Mutating a minibinder against a single-stranded DNA-binding protein

The target is the single-stranded DNA-binding protein of Helicobacter bizzozeronii.

Target sequence: MFNKITLVGHLTRDVELRHTPGGASIGKTGIATNHVYKRQDGSKAEETCFVDVDLFGRTAEVANQYLNKGSKVLIEGRLRLDSWNDQHGNKRSKHVVVAENLVMLDSKKESGGQVGGSQSELP

Starting binder sequence: SEEDEAEEELEAAFFEAVAIYFAYPDPEGKELIREIAEGMEEVERMDGRDPAERRALYRRLLRMVREFIRRYA

Folding the sequences together gives this model.
């Protein structure tokens, strides 16, 4: 059996960090990834994929500490189907990417001058 | 087509380079991943009116990725 996902994209929201009673860290976020291609007639097509992302342990803590909505990342992980019953008893499911590895891809372009506004020369 | 082949080759090599980086992390490998991801995104934004330019960019990125792979494989 083989199940691997590699995505480059932007976080759709800040990482929500939770801890289990045993102290394990769980991070929850989402990623948007674009694909642009040409149709046979030469017209441009664009597809955006949105998928929820779960992170665990140290990866979750690092992601919560350093990433925000809009942060560019590469994630490597696996696809998981989450299933539950909602408050009305209906069965629900979604696919989630379980992140096993993460690379931060913003090349030192922190929220730039705005965040660096504590240094007055960087608006 | 030649452009599709270049794109496919780059994607396969990039996938391999990513796997190598996670096995042997270092700052140079991280920077390569950032550069390749940026380059691939740039190709997607290019006007399709110059397929030779897009193909050339894919080939340049592919060379960078293959040089990285060679150091670890």
């Amino acid at each position: 059996m083989f199940n691997k996902i590699t995505l480059v994209g932007h976080l759709t929201r800040d990482v929500e960090l939770r801890h289990t009673p045993g102290g394990a860290s769980i991070g929850k976020t989402g990623i948007a990834t674009n694909h642009v291609y040409k149709r046979q007639d030469g017209s441009k097509a664009e597809e955006t994929c949105f998928v929820d992302v779960d992170l665990f342990g140290r990866t979750a803590e690092v992601a919560n500490q350093y990433l925000n909505k809009g942060s560019k990342v590469l994630i490597e992980g696996r696809l998981r189907l989450d299933s539950w019953n909602d408050q009305h008893g209906n069965k629900r499911s979604k696919h989630v990417v379980v992140a096993e590895n993460l690379v931060m891809l913003d090349s030192k372009k922190e929220s730039g001058g705005q965040v660096g506004g504590s240094q007055s020369e960087l608006p | 087509s030649e452009e599709d082949e270049a794109e496919e080759e780059l994607e396969a090599a990039f996938f391999e380079a990513v796997a190598i980086y996670f096995a042997y992390p270092d700052p140079e490998g991280k920077e390569l991943i950032r550069e390749i991801a940026e380059g691939m995104e740039e190709v997607e934004r290019m006007d399709g009116r110059d397929p030779a330019e897009r193909r050339a960019l894919y080939r340049r990125l592919l060379r960078m990725v293959r040089e990285f792979i060679r150091r670890y494989a």

Every structure described here, and every gain, loss or lack of change in binding, is estimated by computation rather than measured.

1. Q: How does the binder mutant Val18Tyr/Lys30Tyr/Arg34Trp/Ala37Asp compare with the starting design? A: It is predicted to bind more weakly. It adds three large aromatic side chains and an acid across helices 1 and 2. Neither design can be placed reliably on the target, so contacts cannot explain the difference. The starting design remains the parent sequence, the one on which the next mutant is built.

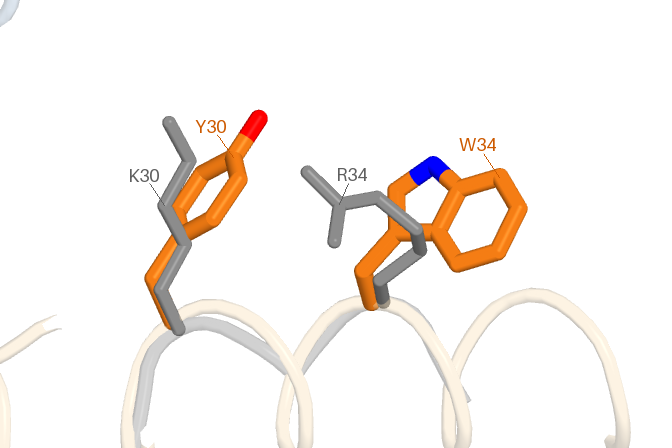
Binder mutations Arg34Trp and Lys30Tyr, with old side chains gray and new ones orange; target residues, blue in the close-ups, are too distant to appear here. Here and below, any dashes link polar atoms that lie close in one sampled model; the description keeps to bonds found in a majority of the models.

2. Q: What does Ala19Pro/Glu44Leu/Met46Gly/Glu67Arg do? A: It is predicted to improve binding and becomes the parent sequence. The binder now has a well-defined position on the target. Its Leu44, in helix 2, lies against target Asn34, Val36 and Glu46, while Pro19 in helix 1 grazes target Glu76. Loop residue Gly46 and helix 3 residue Arg67 make no lasting contact. Replacing an acid with leucine near a target valine and glutamate plausibly helps, although no mutation is tested alone.

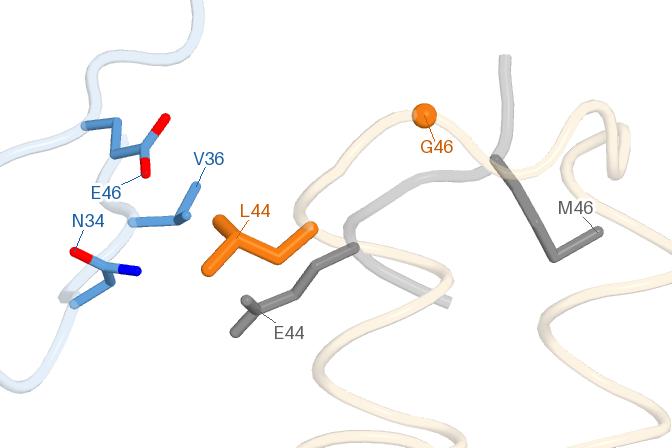
Binder mutations Glu44Leu and Met46Gly, with target Asn34, Val36 and Glu46.

3. Q: What is the effect of Phe15Met/Phe22Trp/Pro25Tyr/Pro27Glu? A: It is predicted to be very harmful and is dropped. In helix 1 of the parent sequence, Phe15 rests on target Thr6, and Phe22 nestles among target Leu74, Glu76, Asn101, Leu102 and Val103. Binder Pro25 only brushes target Gln114, and Pro27 has no stable contact. The mutant has no reliable placement, perhaps because tryptophan is too bulky for the phenylalanine's site.

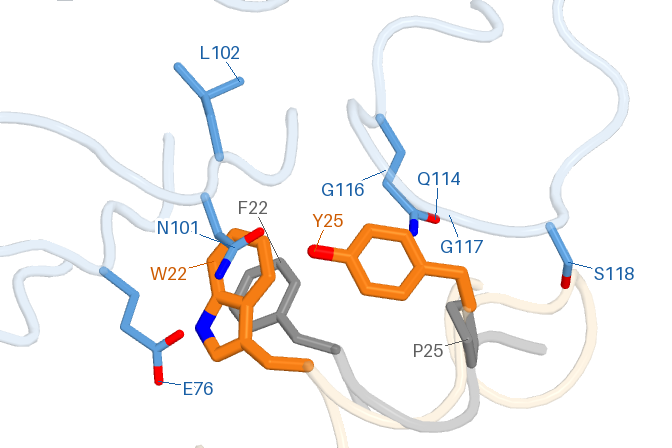
Binder mutations Phe22Trp and Pro25Tyr, with target residues including Glu76, Asn101, Leu102 and Gln114.

4. Q: How does Phe15Tyr/Phe22Tyr/Pro25Lys/Asp26Glu fare? A: It is expected to be a much weaker binder, so the parent sequence stays. No clear bound arrangement emerges. Binder loop positions 25 and 26 have little or no contact to lose, which casts suspicion on the two rings. Each gains a hydroxyl group, which can be costly to bury without a hydrogen-bond partner.

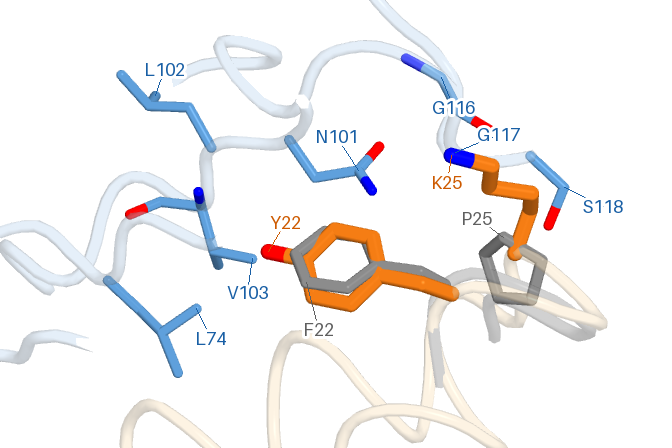
Binder mutations Phe22Tyr and Pro25Lys, with target residues including Leu74, Asn101, Leu102 and Val103.

5. Q: What follows from Phe15Val/Val18Ile/Lys30Phe/Arg34Lys? A: It is predicted to impair binding and is not kept. In the parent sequence, Phe15 and Val18 meet target Thr6 and Leu74, respectively. On helix 2, Lys30 lies against target Val103 and Arg34 against target Leu105 and Ser107, and both hydrogen-bond to the target backbone. The mutant's placement is uncertain, but phenylalanine cannot donate such a bond, and lysine may not replace arginine's broader bonding group.

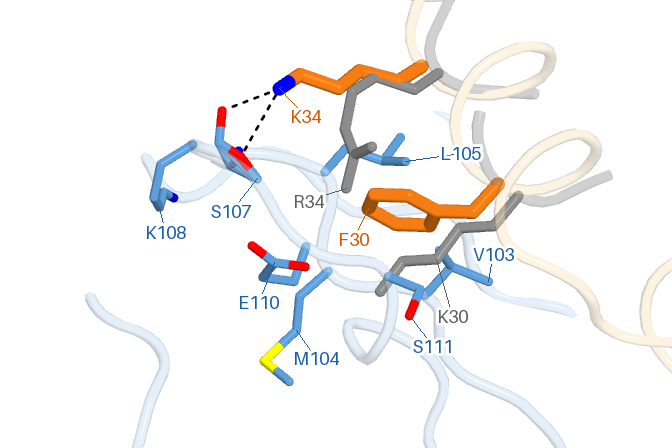
Binder mutations Lys30Phe and Arg34Lys, with target residues including Val103, Leu105, Ser107 and Ser111.

6. Q: What happens with Phe22Ser/Ile33Glu? A: The pair is predicted to be severely damaging and is discarded. Serine removes the binder's widely contacting ring, while glutamate puts a charge where Ile33, in helix 2, lightly touches target Leu74 and Leu105. The mutant finds no dependable position, and either change could be a poor match for this largely hydrophobic surface.

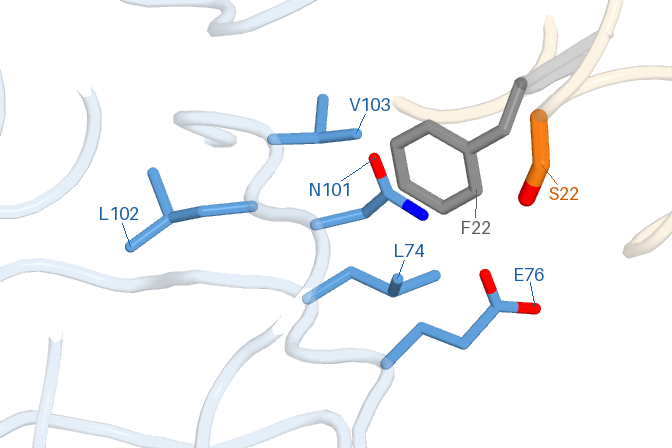
Binder mutation Phe22Ser, with target Leu74, Glu76, Asn101, Leu102 and Val103.

7. Q: How does Asp4Glu/Val18Glu/Phe22Val/Ile33Thr affect the binder? A: It is predicted to bind far more weakly, leaving the parent sequence unchanged. Its contacts cannot be modelled with confidence. Likely liabilities are a charge where binder Val18 meets target Leu74, and a valine too small to fill in for Phe22. The mutations also alter binder Asp4, the salt-bridge partner of target Lys38, and make position 33 more polar.

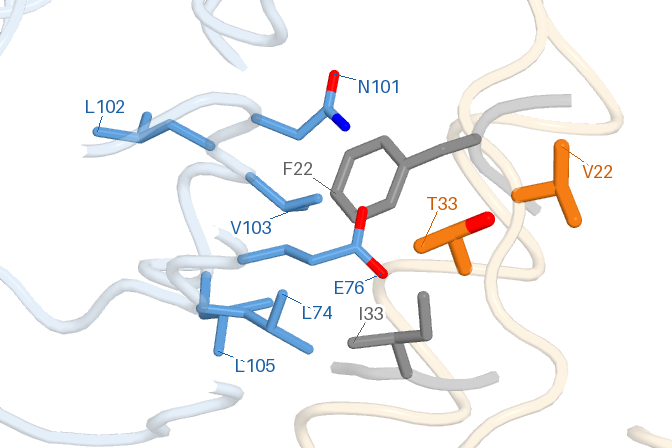
Binder mutations Phe22Val and Ile33Thr, with target residues including Leu74, Glu76, Val103 and Leu105.

8. Q: What does Ile33Leu/Ala37Val, in helix 2, do? A: It is predicted to be helpful and is carried forward. Binder Ala37 only skims target Val8, Lys72 and Leu105, whereas Val37 packs against Val8 and Leu105. Binder Leu33 makes no steady contact. The added hydrophobic packing may outweigh two losses elsewhere: the salt bridge from binder Asp4 to target Lys38, and a hydrogen bond from binder Glu41 to target His10.

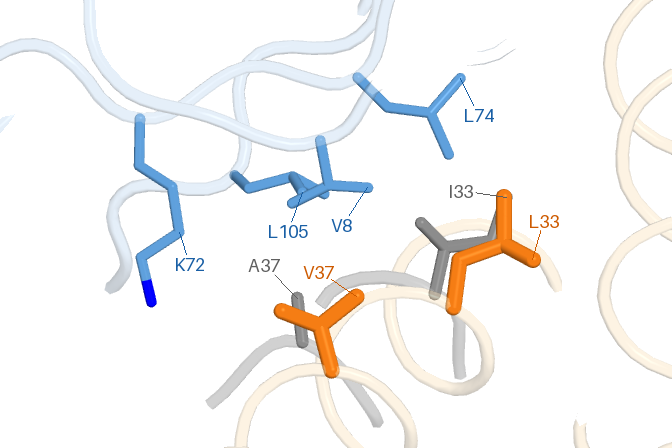
Binder mutations Ala37Val and Ile33Leu, with target Val8, Lys72, Leu74 and Leu105.

9. Q: What is the result of Phe15Leu/Glu38Asp? A: This mutant is predicted to bind more tightly and becomes the parent sequence. Binder Leu15 preserves the packing against target Thr6, so that contact needs no ring. In helix 2, Asp38 forms a salt bridge with target Lys72, which Glu38 scarcely touches. The shorter acid may hold its charge in a better position.

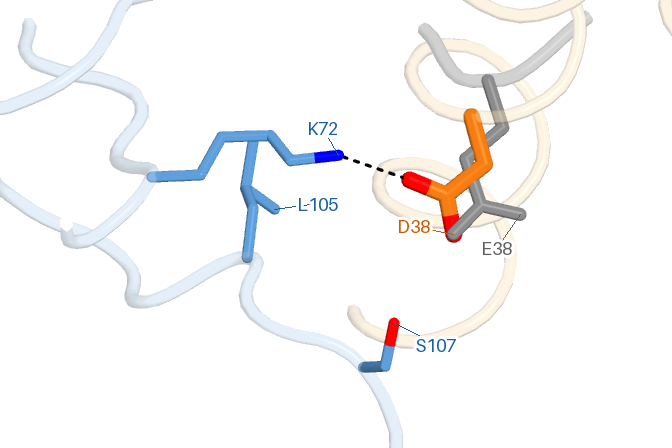
Binder mutation Glu38Asp, with target Lys72, Leu105 and Ser107.

10. Q: How does Asp4Trp/Leu15Ile/Lys30Phe/Arg34Ile fare? A: It is predicted to impair binding greatly and is set aside. The binder shifts, with Trp4 reaching target Lys38, Ile15 staying on target Thr6, and Phe30 meeting target Gly112 and Gly113 as well as Val103. However, Ile34 loses the arginine's hydrogen bond to the backbone of target Asp106 and most of its contact with Leu105. The new nonpolar contacts apparently do not compensate.

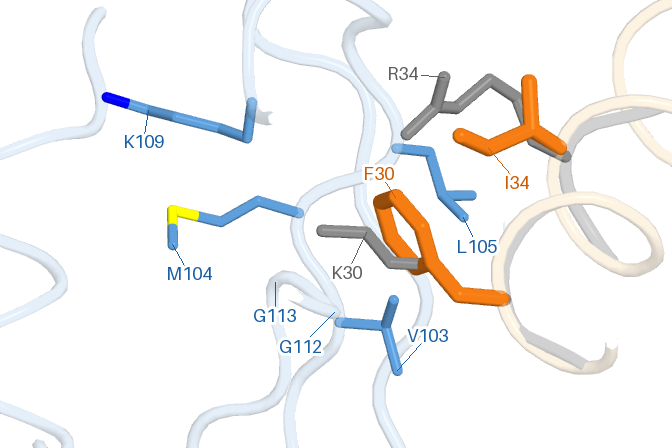
Binder mutations Lys30Phe and Arg34Ile, with target residues including Val103, Leu105, Gly112 and Gly113.

11. Q: What is the effect of Val18Leu/Phe22Ala? A: It is predicted to be highly damaging, and the parent sequence stands. Binder Leu18 still lies against target Leu74, but Ala22 retains only a faint contact with target Asn101. The binder shifts, and its Arg34 trades the bond to target Asp106 for packing against Ser107. Losing the ring is the likeliest cause.

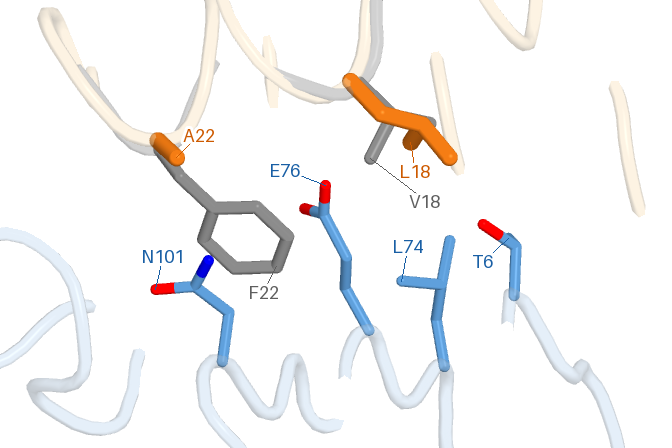
Binder mutations Phe22Ala and Val18Leu, with target Thr6, Leu74, Glu76 and Asn101.

12. Q: What happens with Glu8Ala/Leu15Met/Val37Ala/Met64Arg? A: It is expected to be a far weaker binder and is dropped. Binder positions 8 and 64 make no steady contact, and Met15 keeps target Thr6. Ala37 gives up packing against target Val8 and Leu105 for a backbone hydrogen bond to Lys72. Binder Glu41 regains target His10, while Arg34 exchanges target Asp106 for Ser107. Together with mutant 8, this suggests that valine's extra bulk matters.

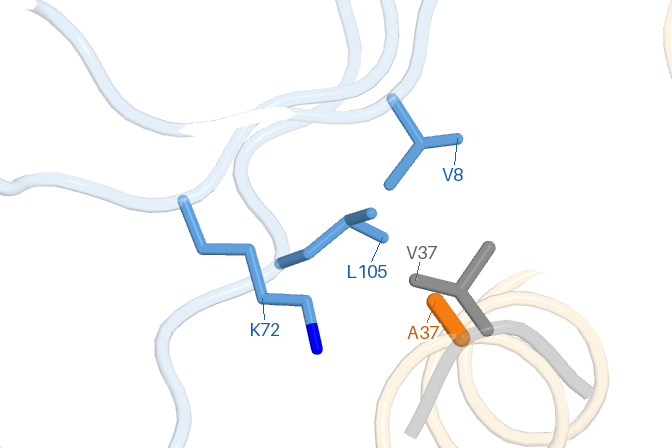
Binder mutation Val37Ala, with target Val8, Lys72 and Leu105.

13. Q: What follows from Asp4Lys/Pro19Tyr/Phe22Tyr/Leu44Val? A: It is predicted to be very harmful and is not kept. Binder Lys4 has no stable partner, Tyr19 hydrogen-bonds to target Glu76, and Val44 keeps target Val36 while adding a backbone bond to Lys44. The shifted binder also gains salt bridges to target Lys44 and Glu46. Yet its Tyr22 loses target Leu74, Leu102 and Val103, and that hydrophobic packing seems worth more than the polar gains.

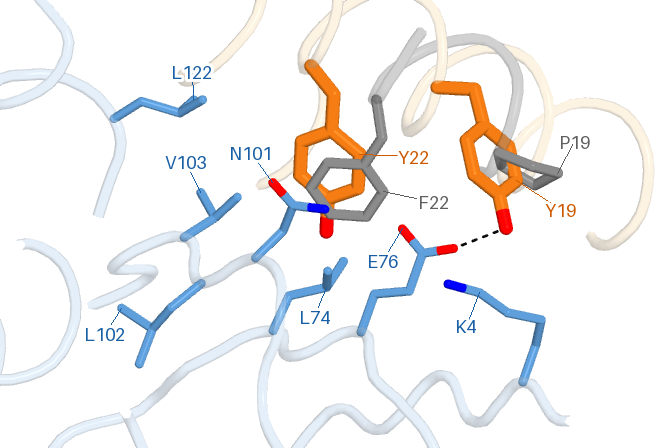
Binder mutations Phe22Tyr and Pro19Tyr, with target residues including Leu74, Glu76, Asn101 and Val103.

14. Q: How does Leu15Gly/Lys30Tyr/Arg34Tyr/Leu44Met compare with the parent sequence? A: It is predicted to bind much more weakly and is discarded. Binder Tyr30 gains hydrogen bonds to the backbone of target Met104 and Ser107, and Met44 adds target Asn34. But the binder shifts: Gly15 loses target Thr6, Tyr34 lacks the bond to target Asp106, and Asp38 no longer pairs with target Lys72. These losses may dominate, and glycine may also destabilize helix 1.

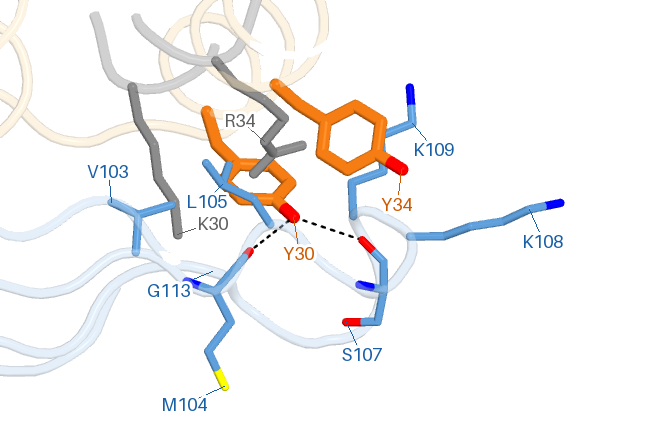
Binder mutations Lys30Tyr and Arg34Tyr, with target residues including Val103, Met104, Leu105 and Ser107.

15. Q: What does Glu7Arg/Lys30Arg/Ile36Val/Val43Ile do? A: It is predicted to be advantageous and becomes the parent sequence. Binder Arg30 stays against target Val103 and adds a hydrogen bond to the backbone of Met104. Binder Ile43 grazes target Lys44, while Arg7 and Val36 lack steady contacts. The binder shifts, bringing its Pro25 onto target Gln114 and Gln119. These gains may offset the like charges that now sit close together: binder Arg30 near target Lys109, and binder Arg54 near target Lys38.

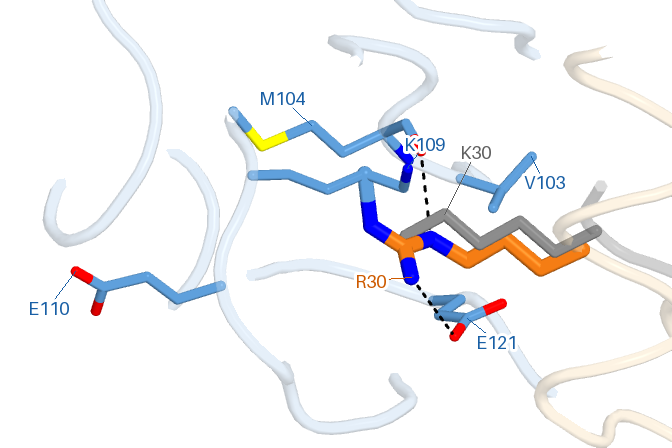
Binder mutation Lys30Arg, with target residues including Val103, Met104 and Lys109.

16. Q: What is the result of Val18Thr/Pro19Phe, in helix 1? A: It is predicted to impair binding sharply, so the parent sequence stays. Threonine resembles valine in shape but is polar, and it hardly reaches target Leu74. Binder Phe19 touches target Glu76 as lightly as proline does, and Phe22 loses target Leu102. Looser hydrophobic packing is a plausible explanation.

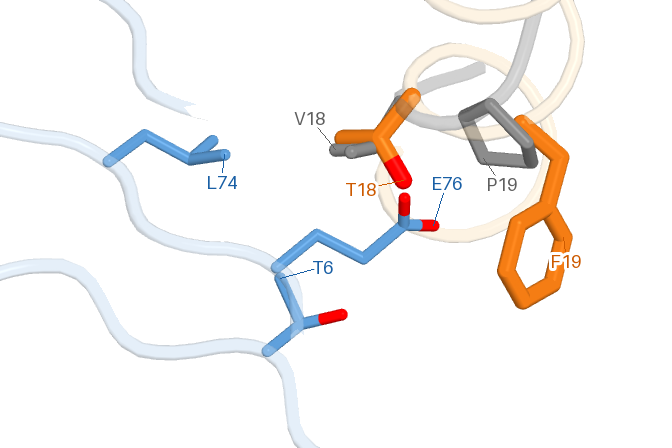
Binder mutations Val18Thr and Pro19Phe, with target Thr6, Leu74 and Glu76.

17. Q: How does Val18Ala/Leu44Ile fare? A: It is expected to be a weaker binder and is set aside. The small Ala18 keeps only marginal contact with target Leu74. Binder Ile44 still meets target Val36 but lacks the backbone hydrogen bond that Leu44 now makes to target Lys44. Binder Pro25 also leaves target Gln114 and Gln119. Any of these losses could contribute.

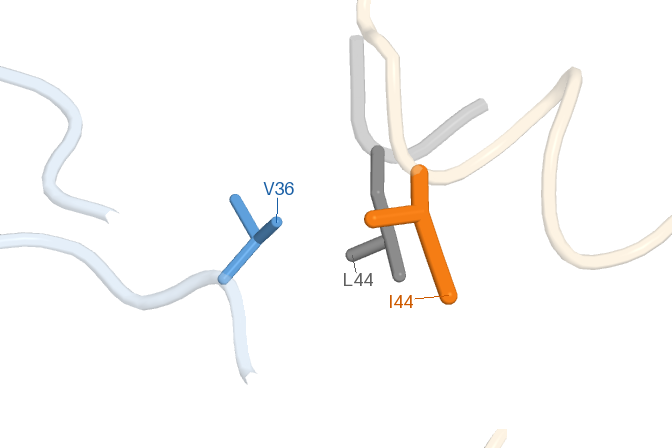
Binder mutation Leu44Ile, with target Val36.

18. Q: What is the effect of Glu8Arg/Tyr24Arg/Asp26Thr/Met64Lys? A: It is predicted to improve binding and is kept. Binder Arg8 in helix 1, Arg24 in the loop and Lys64 in helix 3 make no steady contact, like the residues they replace. Loop residue Thr26 just brushes target Glu121, and binder Pro25 loses target Gln119. The binder becomes more positively charged, but its contacts do not explain the gain.

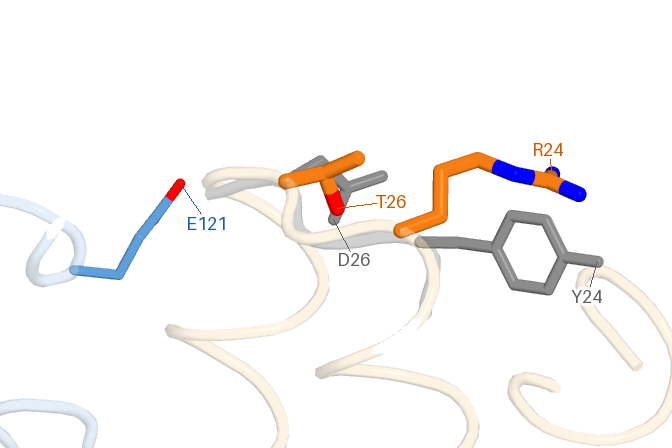
Binder mutations Asp26Thr and Tyr24Arg, with target Glu121.

Mutant 18 is the best design overall and also carries the mutations of mutants 2, 8, 9 and 15. It has a confidently modelled interface and is predicted to bind far more tightly than the starting design.

Final binder sequence: SEEDEARRELEAAFLEAVPIYFARPTPEGRELLREVVDGMEEILRGDGRDPAERRALYRRLLRKVRRFIRRYA

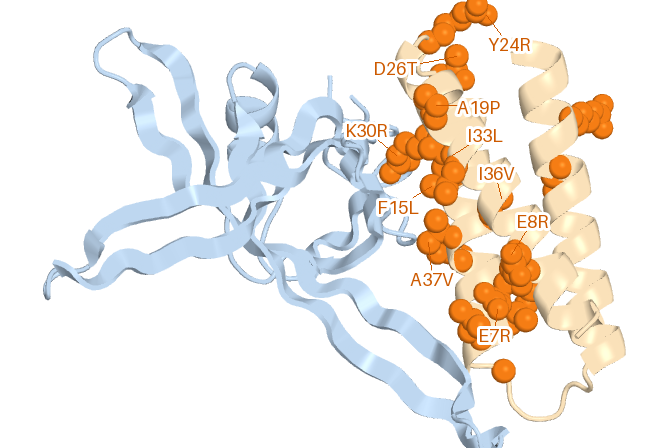
The final complex, with the target pale blue, the binder pale orange, and side chains that differ from the start as orange spheres.

The predictions favor a binder that covers the target's strands with closely fitting nonpolar side chains. On helix 1, Phe22 contacts target Leu74, Glu76 and Asn101 through Val103. It is supported by Phe14 and Val18 on target Leu74, Leu15 on target Thr6, and Tyr21 on target Val103. On helix 2, the favored residues are Val37 against target Val8 and Leu105, arginines at 30 and 34 that hydrogen-bond to the backbone of target Met104 and Asp106, and acids at 38 and 41 that pair with target Lys72.

The predictions argue against replacing binder Phe22 or Val18, even with similar residues, against shrinking Val37, and against combining an aromatic residue at 30 with the loss of Arg34. Because the mutations always come in groups, these preferences are inferences. Across the mutants, extra contacts elsewhere do not appear to make up for disturbing the central hydrophobic packing.